Target, a DUF2795 domain-containing protein from Cupriavidus: MADSKPQAPSGSPDPTALQKALKGLDYPATRGALISTARDNHADDHIINALMRIPEQNYEGFTQVSEAVAAHQGDPAR

Starting binder, a nanobody: QVKLEESGGGLVQAGRSLRLSCAASEHLSNFFEVGWFRQAPGKERESVAVILWDFDDTSYADSVKGRFTISRDNAKKTLYLQMNSLKPEDTAVYYCAALRRGISAKFSWGQGTQVTVSS

Modelled complex:
């Protein structure tokens, strides 16, 4: 039974994994603070790369981060 | 705690240039992010130009792209902002800021330097 379910190749990180990657962060936060925190929480490169793509601005909370990550996936290539 | 001291602000006419300097009390490579931020009256502080050190990545706010250039002199522990083609909309207090690596890290901020661009 070789039933690894195909993941959508959207490039969008799992929101639960993103939230775990940002554990301990105080908001508001800059893009750099998000990335620094994610690295210290040992987030994988997929999450780090997704955070590199979001706009340079103040993020007021996780919801805004998650929405920005989803909106700025880079190549949505199929 | 790092000390950050901005200089170079002032009153300039629109279309002219100004260069800001930020002297740091330690090497800029000690930080994850260094950069320039600004706050105009009645507005939230916004990033202007930042360097993410570990990624060798430089980012600019859209409103300053092509006009402003961030640079550094690592030997002098100094960060620069070259501001060309200044507009009245660039009027703000400009801050140098640095963020250490780590989950608990917080920005250290300079005192700010006023830039006023007149018509």
């Amino acid at each position: 039974m070789a039933d690894s379910k195909p993941q959508a190749p959207s490039g969008s990180p799992d929101p639960t994994a993103l939230q775990k990657a940002l554990k301990g962060l105080d908001y508001p936060a800059t893009r750099g603070a998000l990335i620094s925190t994610a690295r210290d929480n040992h987030a994988d490169d997929h999450i780090i790369n997704a955070l590199m793509r979001i706009p340079e601005q103040n993020y007021e909370g996780f919801t805004q981060v998650s929405e920005a990550v989803a909106a700025h996936q880079g190549d949505p290539a199929r | 705690q790092v000390k950050l001291e901005e200089s170079g602000g002032g009153l300039v006419q629109a279309g002219r240039s100004l260069r800001l300097s930020c002297a740091a009390s330690e090497h800029l490579s000690n930080f994850f992010e260094v950069g320039w931020f600004r706050q105009a009256p009645g507005k939230e502080r916004e990033s202007v130009a930042v360097i993410l050190w570990d990624f060798d990545d430089t980012s600019y706010a859209d409103s300053v792209k092509g006009r402003f250039t961030i640079s550094r002199d690592n030997a002098k522990k100094t960060l620069y902002l070259q501001m060309n083609s200044l507009k009245p909309e660039d009027t703000a207090v400009y801050y140098c800021a640095a963020l250490r690596r780590g989950i608990s890290a917080k920005f250290s901020w300079g005192q700010g330097t006023q830039v006023t661009v007149s018509s």

The site on the target spans helical residues from Arg31 to Asp40, along with Ile48 and Met52, and loop residues including Thr30, Glu56 to Asn58 and Arg78. Numbering is sequential along each chain, with no antibody scheme applied. Every structure and outcome here is a prediction, unsupported by any affinity measurement. Replacements are always in the binder, and each design is compared with the baseline, the best design so far. The starting nanobody has no reliable modelled position on the target, so its residues have no assignable contacts.

The first design changes phenylalanine 55 to tyrosine in CDR2 and isoleucine 103 to arginine in CDR3. The predicted effect is negative. The model still cannot place the binder, leaving no contacts to explain the result.

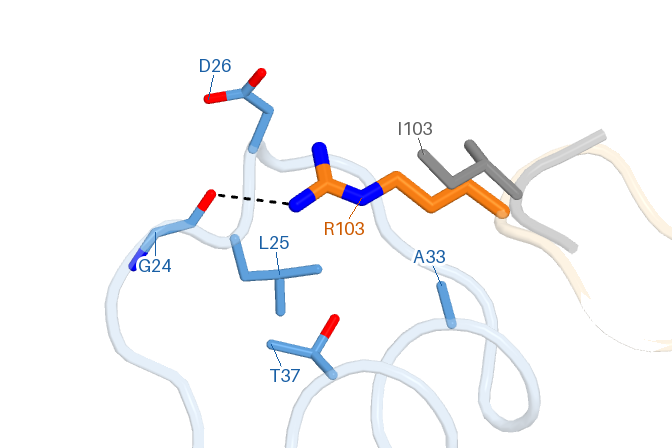
Isoleucine 103 to arginine near target Leu25, Asp26 and Thr37, with the old binder overlaid on the new pose, the old side chain gray, the new one orange and target residues blue. Dashes in these pictures mark polar contacts in a single prediction; the text goes by what most predictions agree on, which may be fewer bonds.

Next come aspartate 54 to asparagine and aspartate 57 to glutamate in CDR2, with leucine 99 to glutamine in CDR3. Predicted affinity decreases. CDR2 has lost a negative charge, but the pose remains uncertain and no single replacement can be blamed.

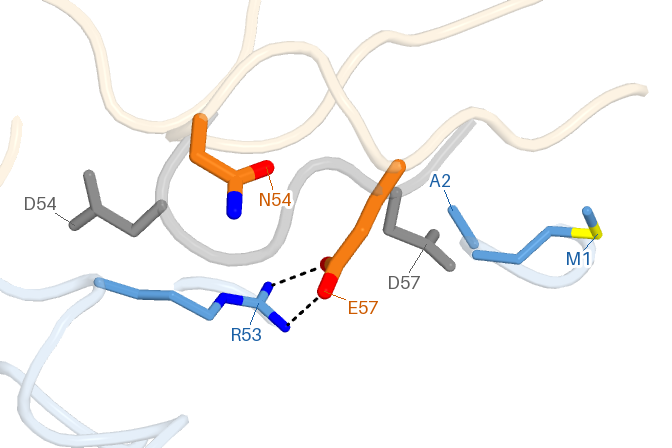
Aspartate 57 to glutamate and aspartate 54 to asparagine, overlaid on the new pose with target Met1, Ala2 and Arg53.

In CDR1, phenylalanine 32 to serine is paired with glutamate 33 to asparagine. This design is predicted to bind worse. It gives up a ring and a charge without finding a dependable orientation.

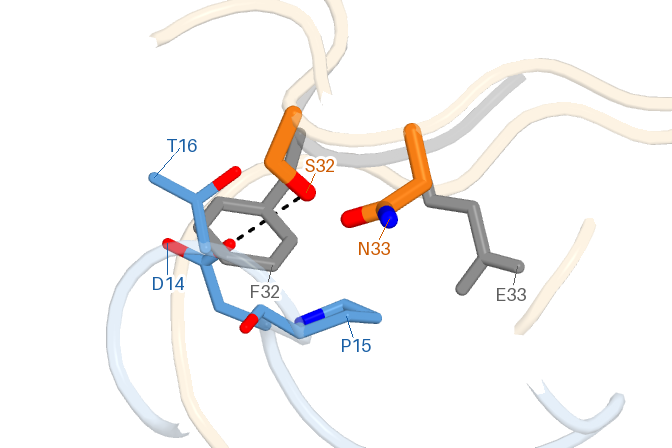
Phenylalanine 32 to serine and glutamate 33 to asparagine, overlaid on the new pose with target Asp14, Pro15 and Thr16.

The same positions now take phenylalanine 32 to tyrosine and glutamate 33 to aspartate. The pair is expected to reduce affinity. Ring and charge both survive this time, yet the placement stays unresolved.

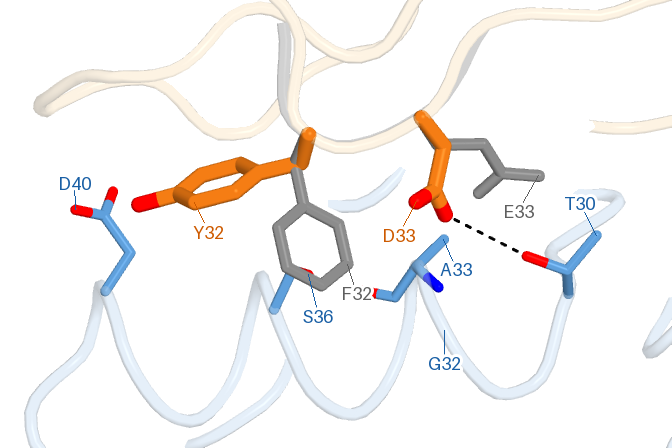
Phenylalanine 32 to tyrosine and glutamate 33 to aspartate, overlaid on the new pose with target Thr30, Gly32, Ser36 and Asp40.

Phenylalanine 32 to leucine comes with lysine 106 to asparagine in CDR3. The predicted effect is negative. Position 32 stays hydrophobic, but without a trustworthy pose its contribution cannot be read.

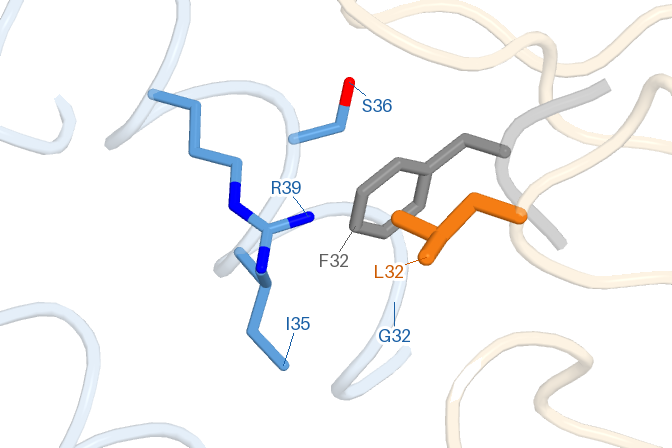
Phenylalanine 32 to leucine, with target Gly32, Ile35, Ser36 and Arg39.

Another design touches each CDR, with phenylalanine 32 to threonine, phenylalanine 55 to isoleucine and glycine 102 to glutamine. Predicted affinity decreases. Both rings give way to smaller branched side chains, and no credible interface emerges.

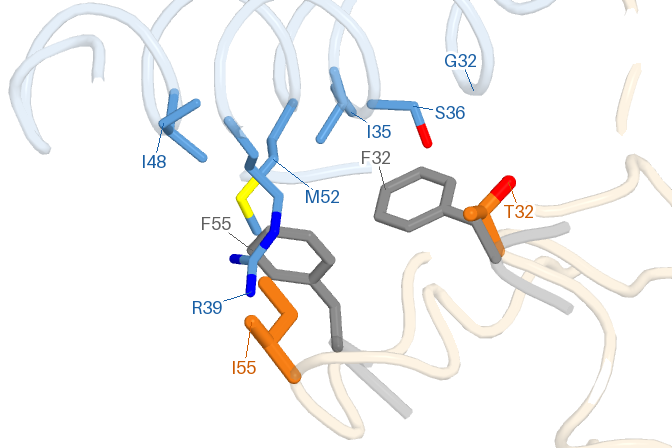
Phenylalanine 55 to isoleucine and phenylalanine 32 to threonine, with target Ile35, Arg39, Ile48 and Met52.

Aspartate 54 to tyrosine in CDR2 is combined with isoleucine 103 to serine in CDR3. The design is predicted to bind worse. Its position on the target is undetermined, so the cause is unclear.

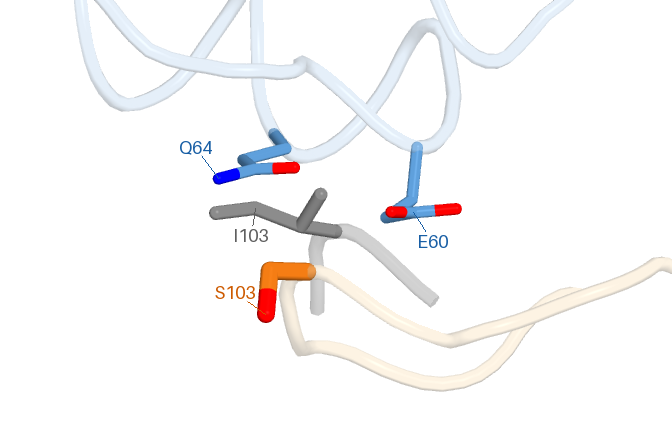
Isoleucine 103 to serine, overlaid on the new pose with target Glu60 and Gln64.

Aspartate 57 to glutamate returns, now with glycine 102 to tyrosine. These replacements are expected to reduce affinity. Neither yields a reliable contact, and the starting sequence remains the baseline.

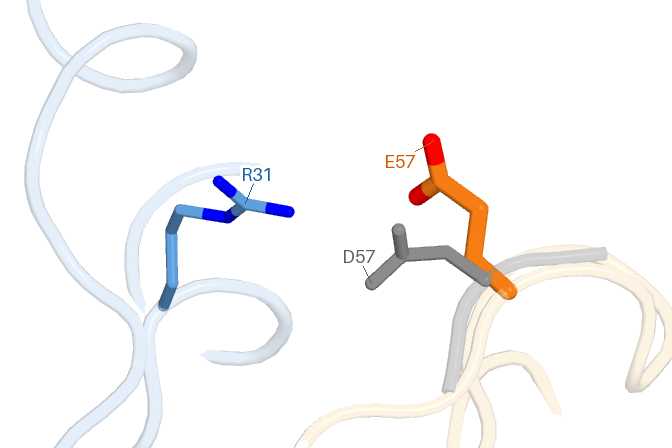
Aspartate 57 to glutamate, with target Arg31.

Phenylalanine 55 to tyrosine is now made alone, adding a hydroxyl to the CDR2 ring. Predicted affinity increases, and this design becomes the baseline. A well-defined pose appears, with Tyr55 resting against target Ile35, Arg39, Ile48 and Met52. Tyrosine plausibly suits a hydrophobic patch with a charged edge, since its ring can cover the patch while its hydroxyl faces polar surroundings. The first design also had this tyrosine, which points to Arg103 as the liability there.

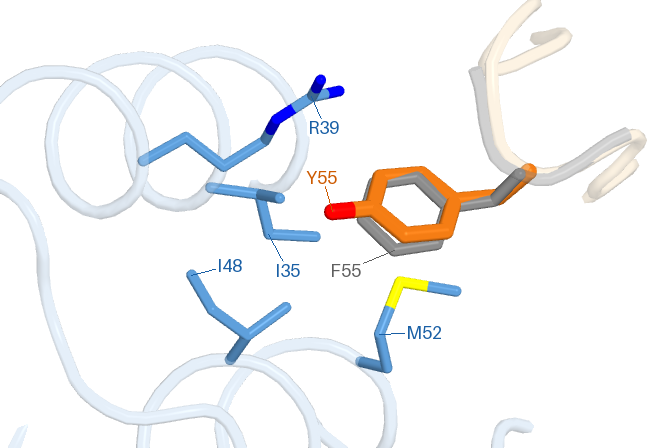
Phenylalanine 55 to tyrosine, with target Ile35, Arg39, Ile48 and Met52.

The next design makes tryptophan 53 to isoleucine in CDR2, plus glycine 102 to histidine and isoleucine 103 to serine in CDR3. Trp53 has no lasting target contact, while the Gly102 backbone hydrogen-bonds to target Ser36 and Asp40. Ile103 lies against target Gly24, Thr37 and Asp40, with a backbone hydrogen bond to the last. The predicted effect is positive, and all three are carried forward. His102 hydrogen-bonds to Asp40, whereas Ile53 and Ser103 make no consistent contact. Histidine is a reasonable partner for a carboxylate, but the gain belongs to the group, and the packing of Ile103 appears dispensable.

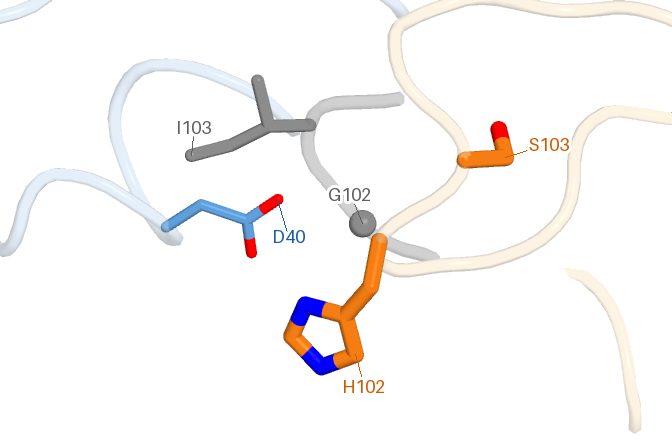
Isoleucine 103 to serine and glycine 102 to histidine, overlaid on the new pose with target Asp40.

Within CDR2, leucine 52 to valine accompanies tyrosine 55 to glycine. Leu52 touches target Met52, and Tyr55 covers target Ile35, Arg39 and Met52. Predicted affinity decreases sharply. The model can no longer place the binder. Removing the ring and shortening its neighbour probably leaves the hydrophobic patch uncovered, and glycine may also loosen the loop.

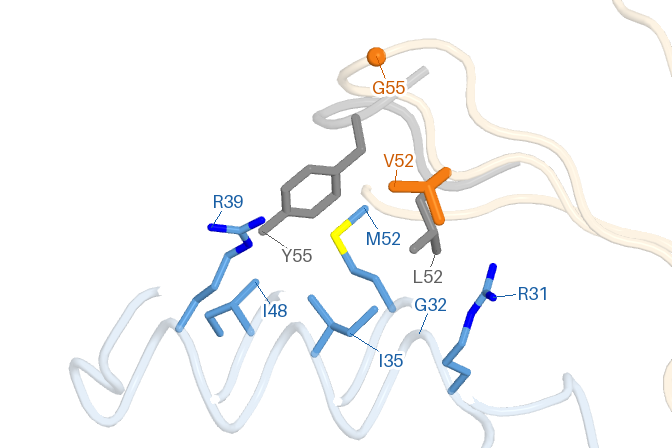
Tyrosine 55 to glycine and leucine 52 to valine, with target Ile35, Arg39, Ile48 and Met52.

Aspartate 54 to threonine is tested with phenylalanine 107 to asparagine in CDR3. Asp54 forms a salt bridge with target Arg39, and Phe107 sits against target Thr30. This design is predicted to bind far worse, and the defined pose disappears. Threonine cannot balance the arginine's charge, which is a likely cause, though the loss of the ring at 107 may contribute.

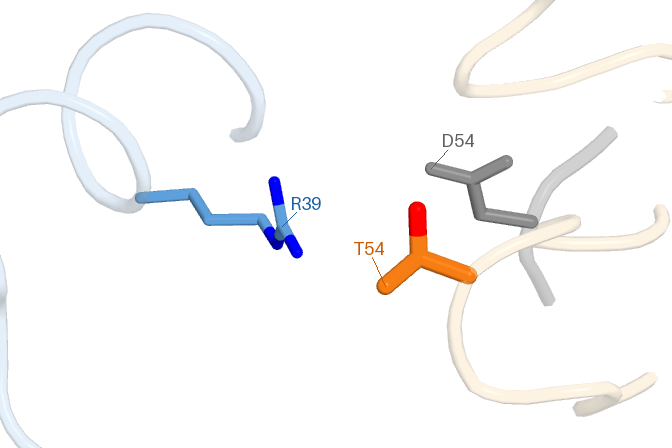
Aspartate 54 to threonine, with target Arg39.

CDR2 then receives leucine 52 to tyrosine, tyrosine 55 to serine and serine 59 to arginine. In the baseline, Leu52 and Tyr55 share the patch around target Met52, and Ser59 hydrogen-bonds to target Glu56. The set is expected to reduce affinity. The binder adopts a different pose: Tyr52 meets target Gly32 and Ile35, Arg59 meets target Ala33 and Ser36, both hydrogen-bond to Ser36, and Ser55 moves against Glu56. These contacts apparently do not make up for the original arrangement around Tyr55.

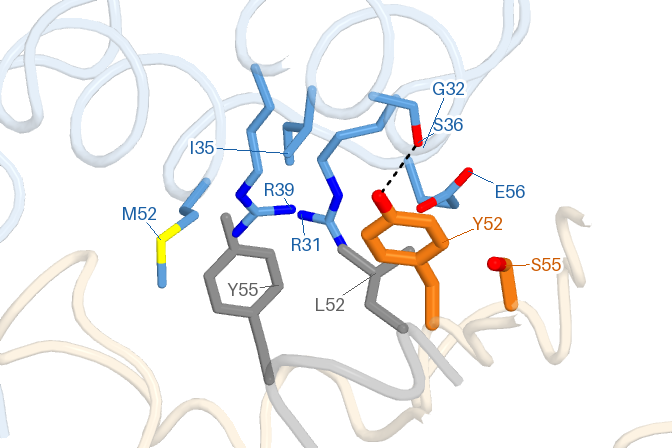
Leucine 52 to tyrosine and tyrosine 55 to serine, with target Gly32, Ile35, Ser36, Met52 and Glu56.

Glutamate 33 to lysine in CDR1 is joined by aspartate 57 to leucine in CDR2. Glu33 hydrogen-bonds to target Thr30 but lies near the similarly charged target Glu56. Asp57 pairs with target Arg31 and touches target Met52. The predicted effect is strongly negative, and no reliable pose survives. Any relief of the repulsion from Glu56 is probably outweighed by losing the salt bridge and bringing a positive charge toward Arg31, although the two replacements cannot be separated.

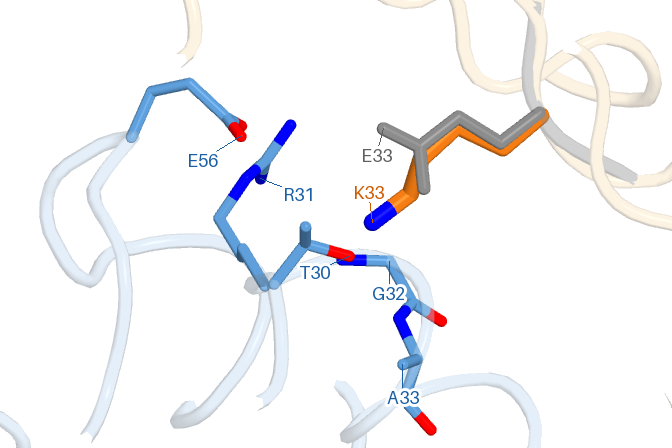
Glutamate 33 to lysine, laid onto the baseline pose with target Thr30, Arg31 and Glu56.

In CDR3, serine 104 to alanine is paired with phenylalanine 107 to histidine. Ser104 has no regular partner on the target, and Phe107 rests on target Thr30. The design is predicted to bind better and becomes the baseline. Ala104 makes no persistent contact either, His107 only grazes Thr30, and binder Phe32 loses its contact with target Gly32. The contacts do not explain the gain. It does suggest that close packing at 107 is unnecessary, strengthening the suspicion that losing Asp54 drove the earlier drop.

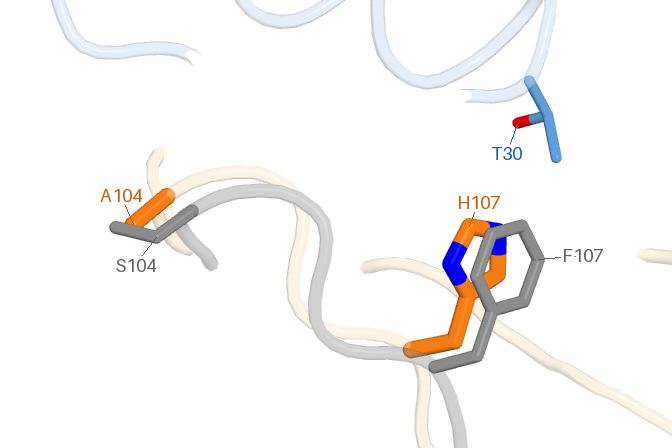
Phenylalanine 107 to histidine and serine 104 to alanine, with target Thr30.

Alanine 105 to glycine removes a CDR3 methyl group that touches target Ala33. Predicted affinity is essentially unchanged, and the baseline keeps alanine. Gly105 merely brushes target Leu25, Ala33 and Thr37, and binder Tyr55 slips off target Ile48. Meanwhile binder Leu99 reaches Ala33, binder Phe32 regains target Gly32, and binder Glu33 hydrogen-bonds to that glycine's backbone. The gains and losses seem to cancel.

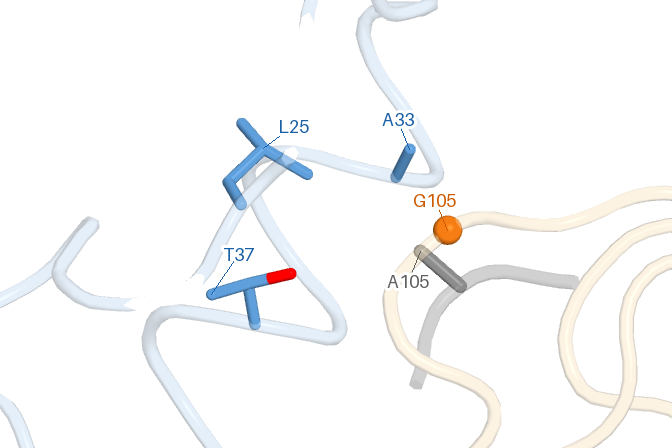
Alanine 105 to glycine, with target Leu25, Ala33 and Thr37.

Valine 50 to histidine and threonine 58 to isoleucine follow in CDR2. Val50 lies against target Glu56, while Thr58 has no stable contact. The pair is expected to enhance affinity, and both enter the baseline. His50 stays against Glu56, and the Ile58 backbone hydrogen-bonds to target Arg78. Binder Phe32 picks up target Gly32, and binder Glu33 bonds to target Thr30. Framework Ser47 trades its hydrogen bond to Glu56 for packing on target Gln57, and binder Tyr55 leaves target Ile48. A polar ring may suit the glutamate better than valine does, and isoleucine may help position the backbone, but neither effect is isolated.

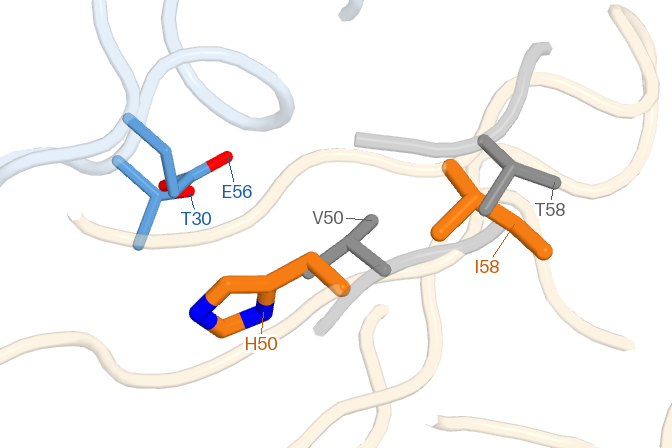
Valine 50 to histidine and threonine 58 to isoleucine, with target Thr30 and Glu56.

Aspartate 57 to serine is combined with arginine 100 to lysine in CDR3. Asp57 now forms salt bridges with target Arg31 and Arg78 and touches target Met52, while Arg100 only skims target Ser36. Predicted affinity decreases. Ser57 hydrogen-bonds to the Arg78 backbone, and Lys100 has no sustained contact. Binder Asp62 forms a salt bridge with Arg78, binder Ser59 leans on that arginine, and binder Tyr55 regains target Ile48. However, the contacts just gained by binder Phe32, Glu33 and Ser47 are lost. The likeliest cost is the missing charge between the target's arginines, consistent with the earlier leucine at this position.

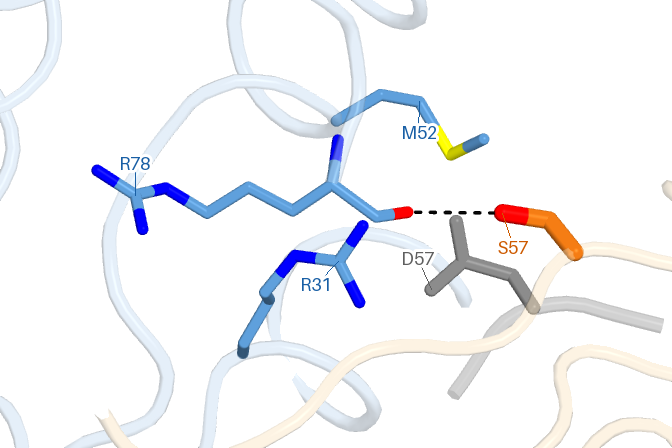
Aspartate 57 to serine, with target Arg31, Met52 and Arg78.

The best design overall is the one that introduced His50 and Ile58, and it also carries Ile53, Tyr55, His102, Ser103, Ala104 and His107. It has a confidently modelled interface and is predicted to bind far better than the start.

Final sequence: QVKLEESGGGLVQAGRSLRLSCAASEHLSNFFEVGWFRQAPGKERESVAHILIDYDDISYADSVKGRFTISRDNAKKTLYLQMNSLKPEDTAVYYCAALRRHSAAKHSWGQGTQVTVSS

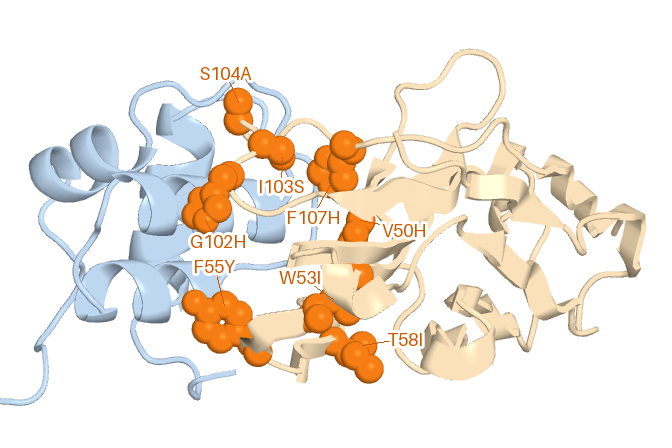
The final complex, with the target pale blue, the binder pale orange and side chains that differ from the start shown as orange spheres.

Against this target, the predictions favor an interface centred on CDR2. The clearest preference is tyrosine at binder position 55, which covers target Ile35 and Met52 and hydrogen-bonds to target Arg39, supported by binder Leu52 and Phe32. Aspartates are favored on either side, at 54 for target Arg39 and at 57 for target Arg31 and Arg78. Polar side chains suit the acidic residues, with binder His50 and Ser59 at target Glu56 and binder His102 at target Asp40, although neither histidine is tested alone. Binder Glu33 holds target Thr30, and framework Arg45 and Ser47 extend the interface to target Asn58.

The predictions argue against shrinking position 55, neutralizing 54 or 57, placing lysine at 33 or putting arginine at 103, with the caution that each was tried alongside other replacements. Positions 53, 103, 104 and 107 appear to need little direct contact with the target, and 105 tolerates either alanine or glycine.